The starting design is an antibody Fv modelled against a largely helical face of phosphoribosyl-ATP pyrophosphatase from Hydrogenovibrio crunogenus. Every structure and binding effect described here is computed, not measured.

Starting design: VH: QVQLVQSGAEVKKPGSSVKVSCKASGGSIRDFAVSWVRQAPGQGLEWMGWIILLLDTTNYAQKFQGRVIITADESSNTAYMELNSLKSEDTAVYYCAKVYTENPDSVLRGPHNPLDIWGQGTMVTVSS VL: DIVLTQTPLSLPVSLGDQASISCRSSQSIPPRSKIGLIHWYLQKPGQSPKLLIYKISNRFSGVPDRFSGSGSGTDFTLKISRVEAEDLGVYFCSQNGYGGVTTFGAGTKLELK

Target: MSNDILLQLDKILDARKTESPETSYVASLYEKGLDKILKKVGEEATETVMAAKDAEYTQNNDNLVYEVADLWFHTLILLSHQGLSSTDITNELQKRFGLSGHEEKANRSKNDA

Backbone model:
Amino acid sequence: MSNDILLQLDKILDARKTESPETSYVASLYEKGLDKILKKVGEEATETVMAAKDAEYTQNNDNLVYEVADLWFHTLILLSHQGLSSTDITNELQKRFGLSGHEEKANRSKNDA
Amino acid sequence: QVQLVQSGAEVKKPGSSVKVSCKASGGSIRDFAVSWVRQAPGQGLEWMGWIILLLDTTNYAQKFQGRVIITADESSNTAYMELNSLKSEDTAVYYCAKVYTENPDSVLRGPHNPLDIWGQGTMVTVSS
Amino acid sequence: DIVLTQTPLSLPVSLGDQASISCRSSQSIPPRSKIGLIHWYLQKPGQSPKLLIYKISNRFSGVPDRFSGSGSGTDFTLKISRVEAEDLGVYFCSQNGYGGVTTFGAGTKLELK
């Protein structure tokens, strides 16, 4: 049906590691290194805060959604730079709630059946 | 550096379909959204929809939903717009256009940018 | 749906005149918005439209500095400081919303008196 957009982005961001920094924004961030990526994450977090405050005035959350999406995008770049992906984050959240063993157990039952 | 070259003019009867091609050169259609805009004679511009091939995603203007199909083929570097159930009011010049990107990754942040490169237009005449 | 209202619909000028074209959006664009920004195109007779100004005030590459854009809220303006013959044609403002939904104004024809 539909693909998980985070999984698609993970694959694309990983592929950008071999692209030219002159033609790829993501590749340029990988070339500039961790400090530059962290600066972008901080900048987008600030934009998110401002968009949330603006929404109190405008009664419209479109910019907040935009800036949170852009913050997520740059955190996905950070994860990819460190050899991680969105699945590492969802796995961590599942683990906090005791759900990761649930999925593996279900998969074993399916295979045995 | 990107250029968009469209297929030639077409004359169609009401009820039929048309498929206009838009071949990119100087860049890959994976790297930008391709938008379609039409202009009836003496009229303004009307957005029809776009495709982002990299994300396998399309969006259509509500007016054309159910009648328009936008596709792209990476191997031929070509986008297509098919409009079905043609009516006389569909007589127009049809343009493909590139959504502006500073780099290929701009498409990953959404198709909210303007149209920087336009094809030459394809005249479609629908007459009975 | 967003409606863009351009005024005037026809603007007769002499070469060398200053020209000003207005675009009014039916919805206010919040401060620091990244979505719903106004763009300007010129379409000369028999040609495809060409991008002039994007995101309210940025001149596109190769566009002469006699073109400038400004505005906020609902009111946006394109100015030409000294009209030249190659500037004649129809000017469209445009707005890109969520989902990349694109709206165009009806156009302003810049023509010789």
């Amino acid at each position: 049906m539909s693909n998980d957009i985070l999984l698609q982005l993970d694959k694309i961001l990983d592929a950008r590691k071999t692209e030219s920094p002159e033609t790829s924004y993501v590749a340029s961030l990988y070339e500039k290194g961790l400090d530059k990526i962290l600066k972008k994450v901080g900048e987008e977090a600030t934009e998110t805060v401002m968009a949330a405050k603006d929404a109190e005035y405008t009664q419209n959350n479109d910019n907040l959604v935009y800036e949170v999406a852009d913050l997520w995008f740059h955190t996905l770049i950070l994860l990819s730079h460190q050899g991680l992906s969105s699945t590492d984050i969802t796995n961590e959240l599942q683990k906090r709630f005791g759900l990761s063993g649930h999925e593996e157990k279900a998969n074993r039952s399916k295979n045995d059946a | 550096q990107v250029q968009l070259v469209q297929s030639g003019a077409e004359v169609k009867k009401p009820g039929s379909s048309v498929k206009v091609s838009c071949k990119a050169s100087g860049g890959s259609i994976r790297d930008f959204a391709v938008s379609w805009v039409r202009q009836a004679p003496g009229q303004g511009l009307e957005w029809m929809g776009w495709i982002i091939l990299l994300l396998d995603t399309t969006n259509y203007a509500q007016k054309f939903q159910g009648r328009v199909i936008i596709t792209a083929d990476e191997s031929s570097n070509t986008a297509y717009m098919e409009l079905n159930s043609l009516k006389s009011e569909d007589t127009a010049v049809y343009y493909c256009a590139k959504v502006y990107t500073e780099n290929p990754d701009s498409v990953l942040r959404g198709p909210h940018n303007p149209l920087d490169i336009w094809g030459q237009g394809t005249m479609v005449t629908v007459s009975s | 749906d967003i409606v863009l209202t351009q005024t005037p619909l026809s603007l007769p000028v002499s070469l060398g005149d200053q020209a000003s074209i207005s675009c009014r959006s039916s919805q206010s664009i919040p401060p620091r918005s990244k979505i719903g920004l106004i763009h300007w195109y010129l379409q000369k007779p028999g040609q495809s439209p060409k991008l002039l100004i994007y995101k309210i005030s940025n001149r596109f590459s190769g566009v002469p500095d006699r073109f400038s854009g400004s505005g906020s809220g609902t009111d946006f303006t394109l100015k030409i400081s000294r009209v030249e013959a190659e500037d004649l044609g129809v000017y469209f403002c445009s707005q890109n919303g969520y989902g990349g939904v694109t709206t165009f104004g009806a156009g302003t024809k810049l023509e010789l008196k």

Residues are numbered sequentially along each chain, not by an antibody convention. Binder residues carry the label VH or VL, and unlabelled residues belong to the target.

CDR-H3 makes most of the VH contacts. VH D105 forms a salt bridge with R16 and hydrogen bonds to S24 and the backbone of Y25 and V26, while VH N103 rests on Y25 and VH P104 on T23. VH L108 lies against L9, I12 and F73, VH R109 pairs with D70, and VH H112 touches Y66. From CDR-H2, VH L54 meets I12.

In CDR-L1, VL R32 and VL K34 pair with the acidic D54 and E67. VL P30 touches T58, VL S33 hydrogen bonds to N63, and VL I35 leans on Y66. VL Y98, in CDR-L3, sits against D62.

The first mutant changes R to G at position 32 of VL, and it ranks far worse than the starting design. The arginine lies along M50 and forms a salt bridge with D54, whereas with glycine the Fv cannot be placed reliably on the target. Losing the side chain removes both packing and charge, and glycine may also loosen CDR-L1. The starting design remains the running best.

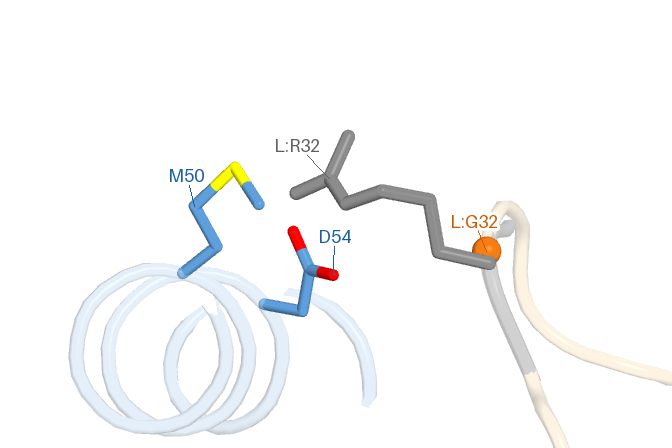
R to G at position 32 of VL, overlaid on the earlier pose, with the old side chain in gray, the new residue in orange, and target M50 and D54 in blue. Each close-up shows one of several predicted models, with close polar atoms joined by dashes; a bond that most other predictions lack is treated as absent in the text.

S to E at position 106 of VH is computed to be favorable. Neither serine nor glutamate keeps a steady hold on the target from this CDR-H3 position, so direct contacts do not explain the gain. Elsewhere, VH L55 picks up L9 as VH L108 lets go of it, VH P104 reaches S24, and VL Y98 reaches V65, which suggests that the interface settles a little differently. This mutant becomes the running best.

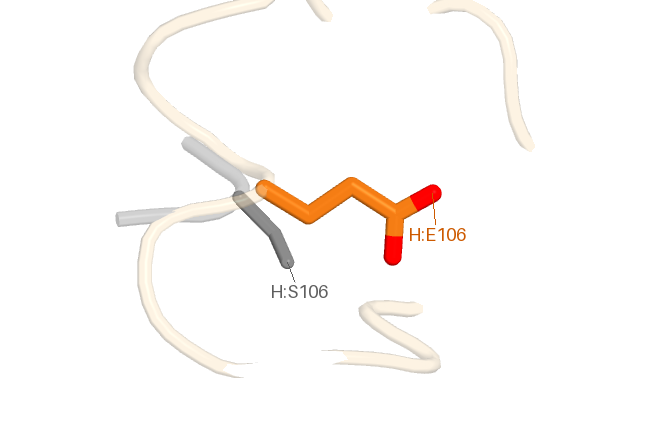
S to E at position 106 of VH, with no target residue near enough to show.

With R to Y at position 109 of VH, predicted binding is greatly reduced. The arginine pairs with D70 and rests against F73, but the tyrosine mutant has no dependable bound model. A rigid, neutral ring is probably a poor substitute for a flexible cation beside an aspartate. The edit is dropped.

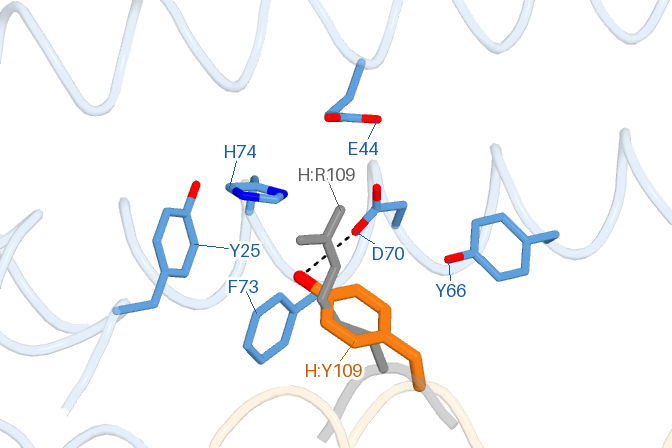
R to Y at position 109 of VH, among target Y25, E44, Y66, D70, F73 and H74.

The next mutant combines D to G at position 56 of VH with R to F at position 109 of VH, and it ranks worse. In CDR-H2, VH D56 only grazes Q8, and the glycine only grazes M1. The phenylalanine fits against Y25, D70, F73 and H74 but cannot form the salt bridge, and VH L55 loses L9. Broader packing seems not to repay the lost charge pair, although the effects of the two edits cannot be separated. Neither is kept.

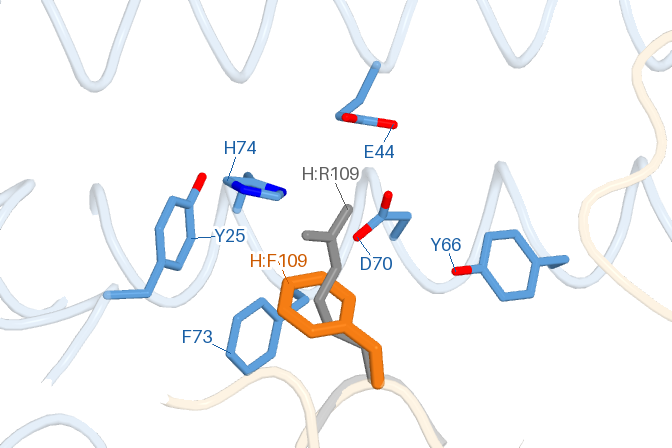
R to F at position 109 of VH, with target Y25, E44, Y66, D70, F73 and H74.

R to N at position 30 of VH, together with R to M at position 109 of VH, is predicted to be harmful. The CDR-H1 position has no lasting target contact with either residue. Methionine preserves the packing on F73 and gives up the bridge to D70. Around it, VH N103 gains Y25 and VH L108 regains L9, while VH L55 loses L9 and VL Y98 loses V65. Neither edit is tested alone, but all three mutants lacking VH R109 fall behind, which points to a role for its charge. The running best is unchanged.

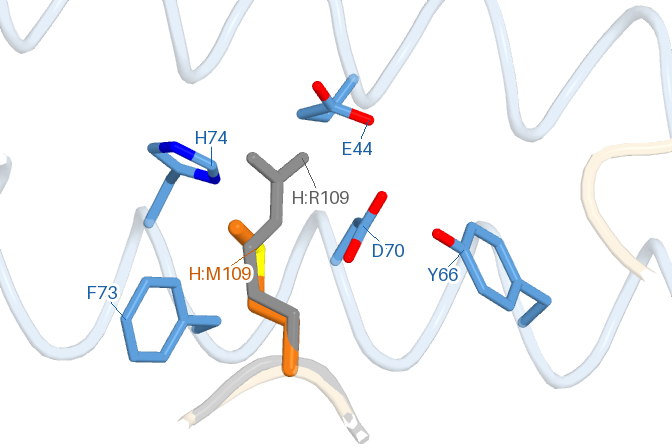
R to M at position 109 of VH, near target E44, Y66, D70, F73 and H74.

L to R at position 108 of VH is computed to be strongly unfavorable. The leucine nestles against I12 and F73, and with arginine no convincing pose emerges. The likely difficulty is that a long, charged side chain must sit on a nonpolar patch, close to the target's own positive R16. Leucine stays.

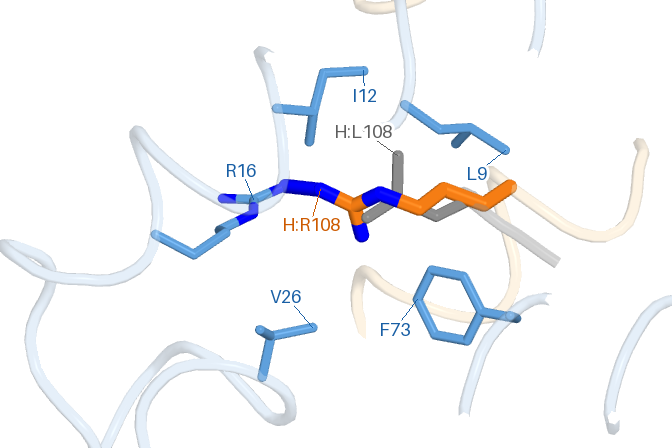
L to R at position 108 of VH, beside target L9, I12, R16, V26 and F73.

Changing P to I at position 104 of VH improves predicted binding. Where proline touches T23 and S24, isoleucine lies against R16, E19 and S24, and its backbone hydrogen bonds to the backbone of T23. VH N103 also gains Y25, while VH L55 slips off L9. Replacing proline frees a backbone NH and relaxes the local geometry, which plausibly lets CDR-H3 fit the target loop more closely as the branched side chain adds packing. The edit joins VH E106 in the running best.

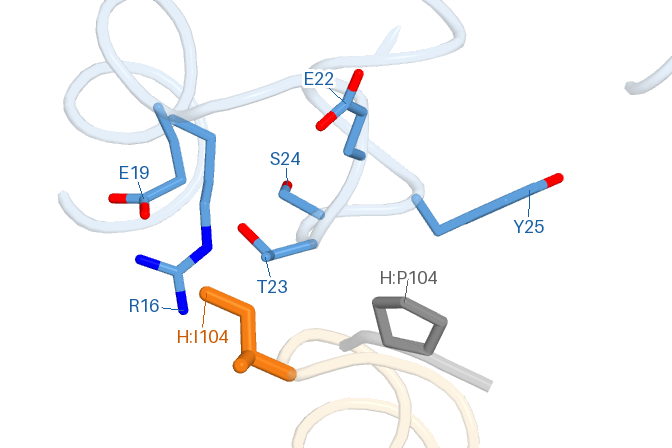
P to I at position 104 of VH, with target R16, E19, E22, T23, S24 and Y25.

At the same site, I to G at position 104 of VH ranks far worse. The packing on R16, E19 and S24 disappears, and the backbone hydrogen bond moves from T23 to Y25. Farther off, VH H112 loses Y66, VL I35 loses D62, and VL Y98 trades its contact with V65 for a hydrogen bond to the D62 backbone. A side chain here appears to help hold the wider interface in register, so isoleucine is retained.

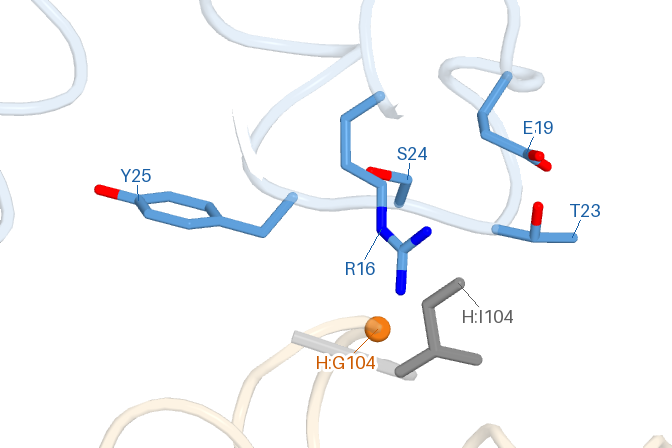
I to G at position 104 of VH, with target R16, E19, T23, S24 and Y25.

K to N at position 34 of VL reduces predicted binding. In the running best, the lysine forms salt bridges with E47 and E67 and lies against Y66. Asparagine keeps Y66 and hydrogen bonds to N63 and E67, but these neutral interactions seem to be worth less than a positive charge between glutamates. The edit is set aside.

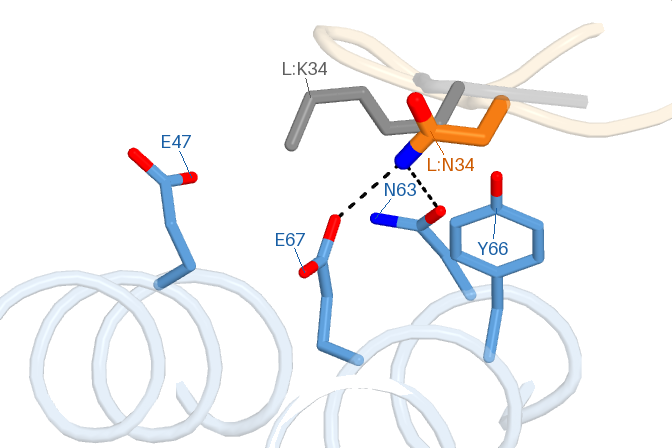
K to N at position 34 of VL, facing target E47, N63, Y66 and E67.

D to W at position 105 of VH is predicted to be very harmful. The aspartate pairs with R16, fits against S24 and V26, and hydrogen bonds to S24 and the backbone of Y25 and V26. With tryptophan, the modelled placement of the Fv becomes uncertain. The indole cannot reproduce a carboxylate's bonds and is probably too bulky for the site. The running best stands.

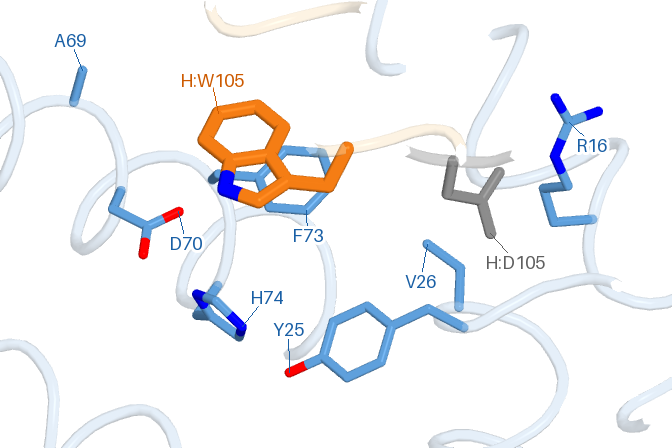
D to W at position 105 of VH, overlaid on the earlier pose, with target R16, Y25, V26, A69, D70, F73 and H74.

The mutant with L to V at position 55 of VH ranks worse. This CDR-H2 leucine only brushes I5, Q8 and I12, and valine still brushes Q8 and I12. Shorter reach toward the target helix may matter, but such faint contacts do not really account for the result. The edit is not carried forward.

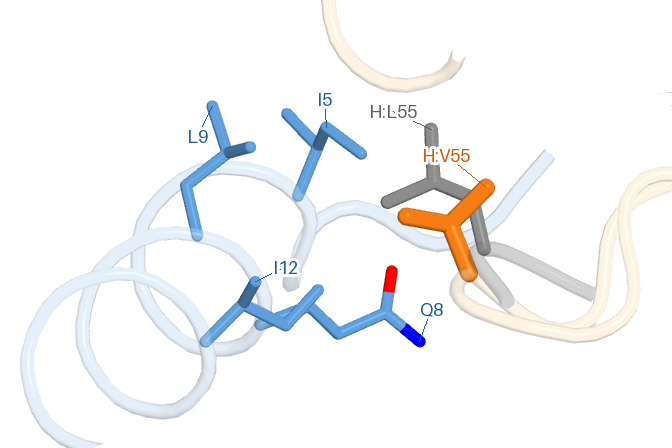
L to V at position 55 of VH, alongside target I5, Q8, L9 and I12.

For D to R at position 105 of VH, predicted binding is sharply reduced. The aspartate's salt bridge and hydrogen bonds give way to simple packing on T23, and neighbouring VH I104 loses R16, E19 and its backbone bond to T23. VH R109 gains a bridge to E44 but also comes near the like-charged K40. A large cation facing R16 probably pushes the loop out of its seat. Aspartate stays.

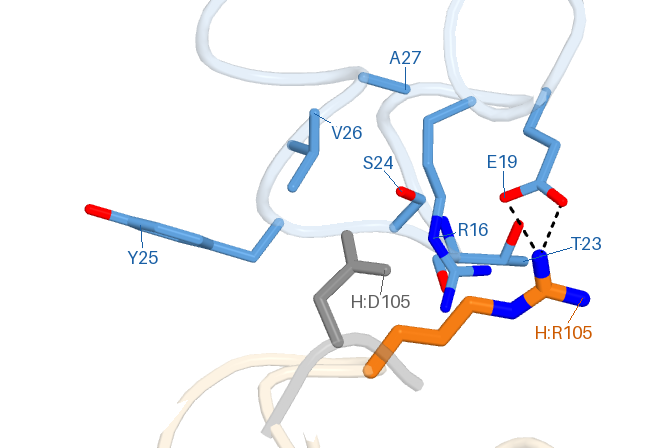
D to R at position 105 of VH, with target R16, E19 and T23 through A27.

D to E at position 105 of VH is computed to be strongly unfavorable. Glutamate keeps the bridge to R16, the packing on S24 and V26, and the hydrogen bonds to S24 and the Y25 backbone. It loses the bond to the V26 backbone, however, and VH I104 loses E19 and its backbone bond to T23. The inference is that charge alone is not enough, since one extra methylene upsets both this fit and its neighbour's. The edit is discarded.

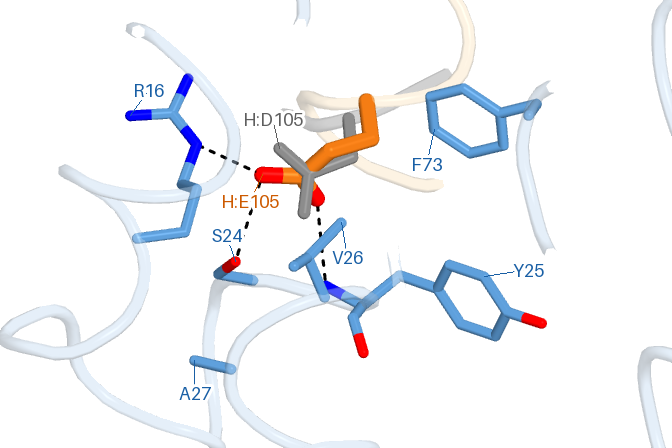
D to E at position 105 of VH, with target R16, S24 through A27, and F73.

I to F at position 35 of VL is predicted to be harmful. Both side chains lie against D62 and Y66, but with phenylalanine VH H112 loses Y66 and VL Y98 loses V65. The larger ring may crowd a stretch of helix that VH and VL share. The running best keeps isoleucine.

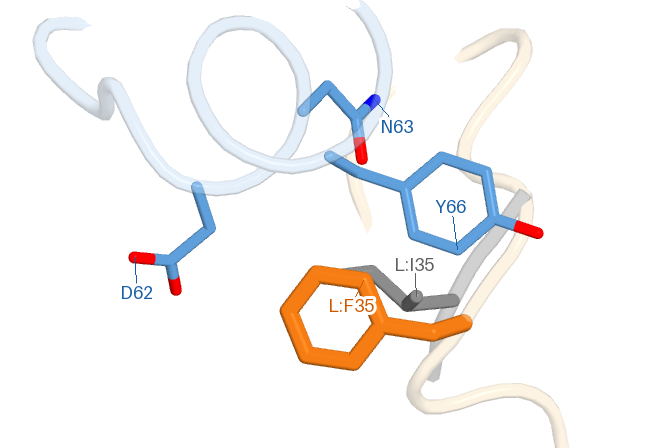
I to F at position 35 of VL, against target D62, N63 and Y66.

G to L at position 99 of VL ranks better. This CDR-L3 position has no persistent contact with the target before or after, though VL I35 now also reaches N63. Leucine may steady the loop or support its neighbours, but the contacts leave the cause open. This mutant is the new running best.

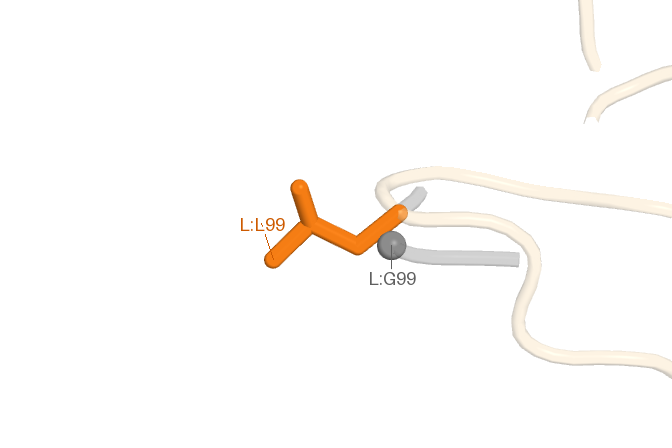
G to L at position 99 of VL, with no target residue within drawing range.

With F to Y at position 60 of VL, predicted binding is essentially unchanged. Neither ring engages the target from this CDR-L2 position, which is consistent with an added hydroxyl making little difference. The running best retains phenylalanine.

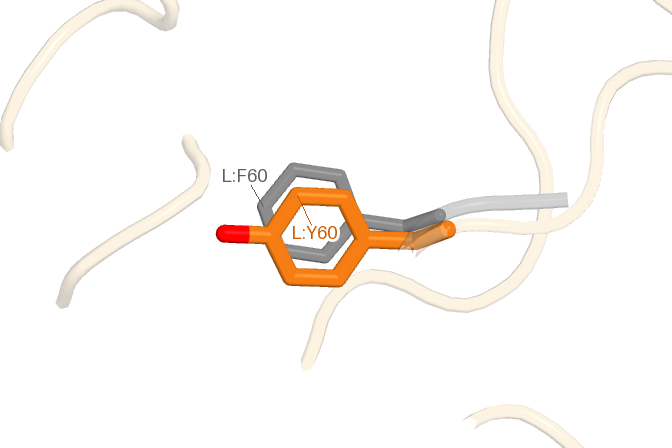
F to Y at position 60 of VL, with no target residue close enough to appear.

L to A at position 53 of VH, paired with V to P at position 107 of VH, is predicted to be helpful. Neither position holds a steady target contact in either form. Proline might preorganize CDR-H3 between VH D105 and VH L108, and alanine might ease packing around CDR-H2. The contacts confirm neither idea, and neither edit can be credited alone. Both are carried forward.

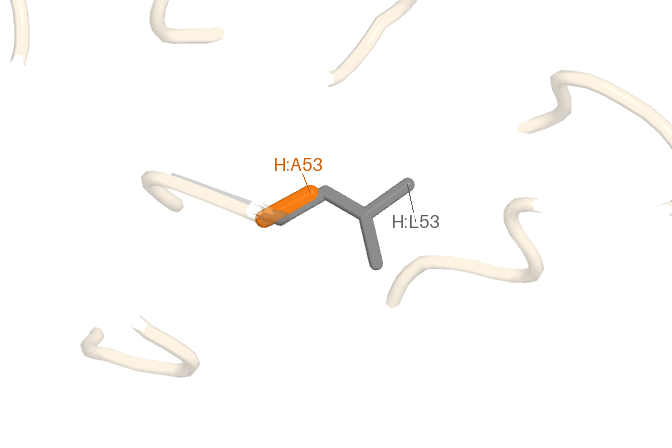
L to A at position 53 of VH, with no target residue near enough to draw.

That mutant is the best design overall and ranks far better than the start. It carries VH A53, VH I104, VH E106, VH P107 and VL L99, and its interface is predicted with confidence.

Final design: VH: QVQLVQSGAEVKKPGSSVKVSCKASGGSIRDFAVSWVRQAPGQGLEWMGWIIALLDTTNYAQKFQGRVIITADESSNTAYMELNSLKSEDTAVYYCAKVYTENIDEPLRGPHNPLDIWGQGTMVTVSS VL: DIVLTQTPLSLPVSLGDQASISCRSSQSIPPRSKIGLIHWYLQKPGQSPKLLIYKISNRFSGVPDRFSGSGSGTDFTLKISRVEAEDLGVYFCSQNGYLGVTTFGAGTKLELK

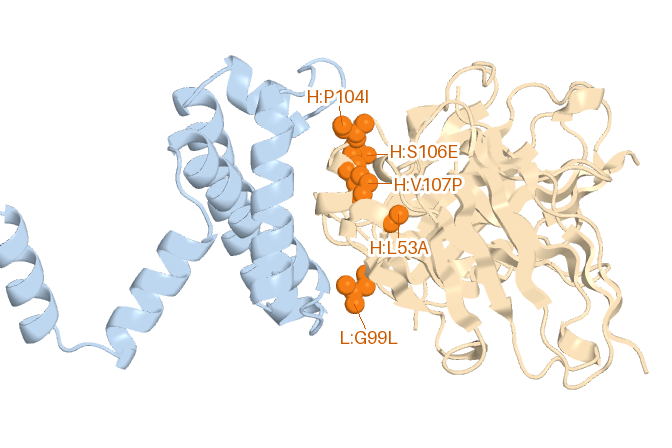
The whole final complex, with the target in pale blue, the binder in pale orange, and the side chains that differ from the start as orange spheres.

Against this target, the predictions favor a CDR-H3 fitted closely to R16 and the stretch from T23 to V26. That means aspartate at VH 105, where even glutamate is far worse, and isoleucine over proline or glycine at VH 104. They also favor a nonpolar leucine at VH 108 against I12 and F73, and an arginine at VH 109 that reaches D70. VH L54, VH N103 and VH H112 add packing around this core, though no mutant tests them.

On the VL side, the predictions favor long, basic side chains facing the acidic helices. VL K34 pairs with E47 and E67. VL R32 is much preferred to glycine, although in the final model it rests on M50 without the D54 bridge, so its value may not lie in charge alone. Isoleucine suits VL 35 better than phenylalanine, beside the contacts of VL Y98 with D62 and V65.

The edits computed to cost most are a change of size or charge at VH 105, arginine on the nonpolar patch, tyrosine opposite D70, and glycine at VH 104 or VL 32. Asparagine at VL 34 and valine at VH 55 are also disfavored. Apart from VH I104, the predicted gains come from loop positions with no steady target contact, so the predictions favor keeping the charged and nonpolar anchors and varying the residues around them.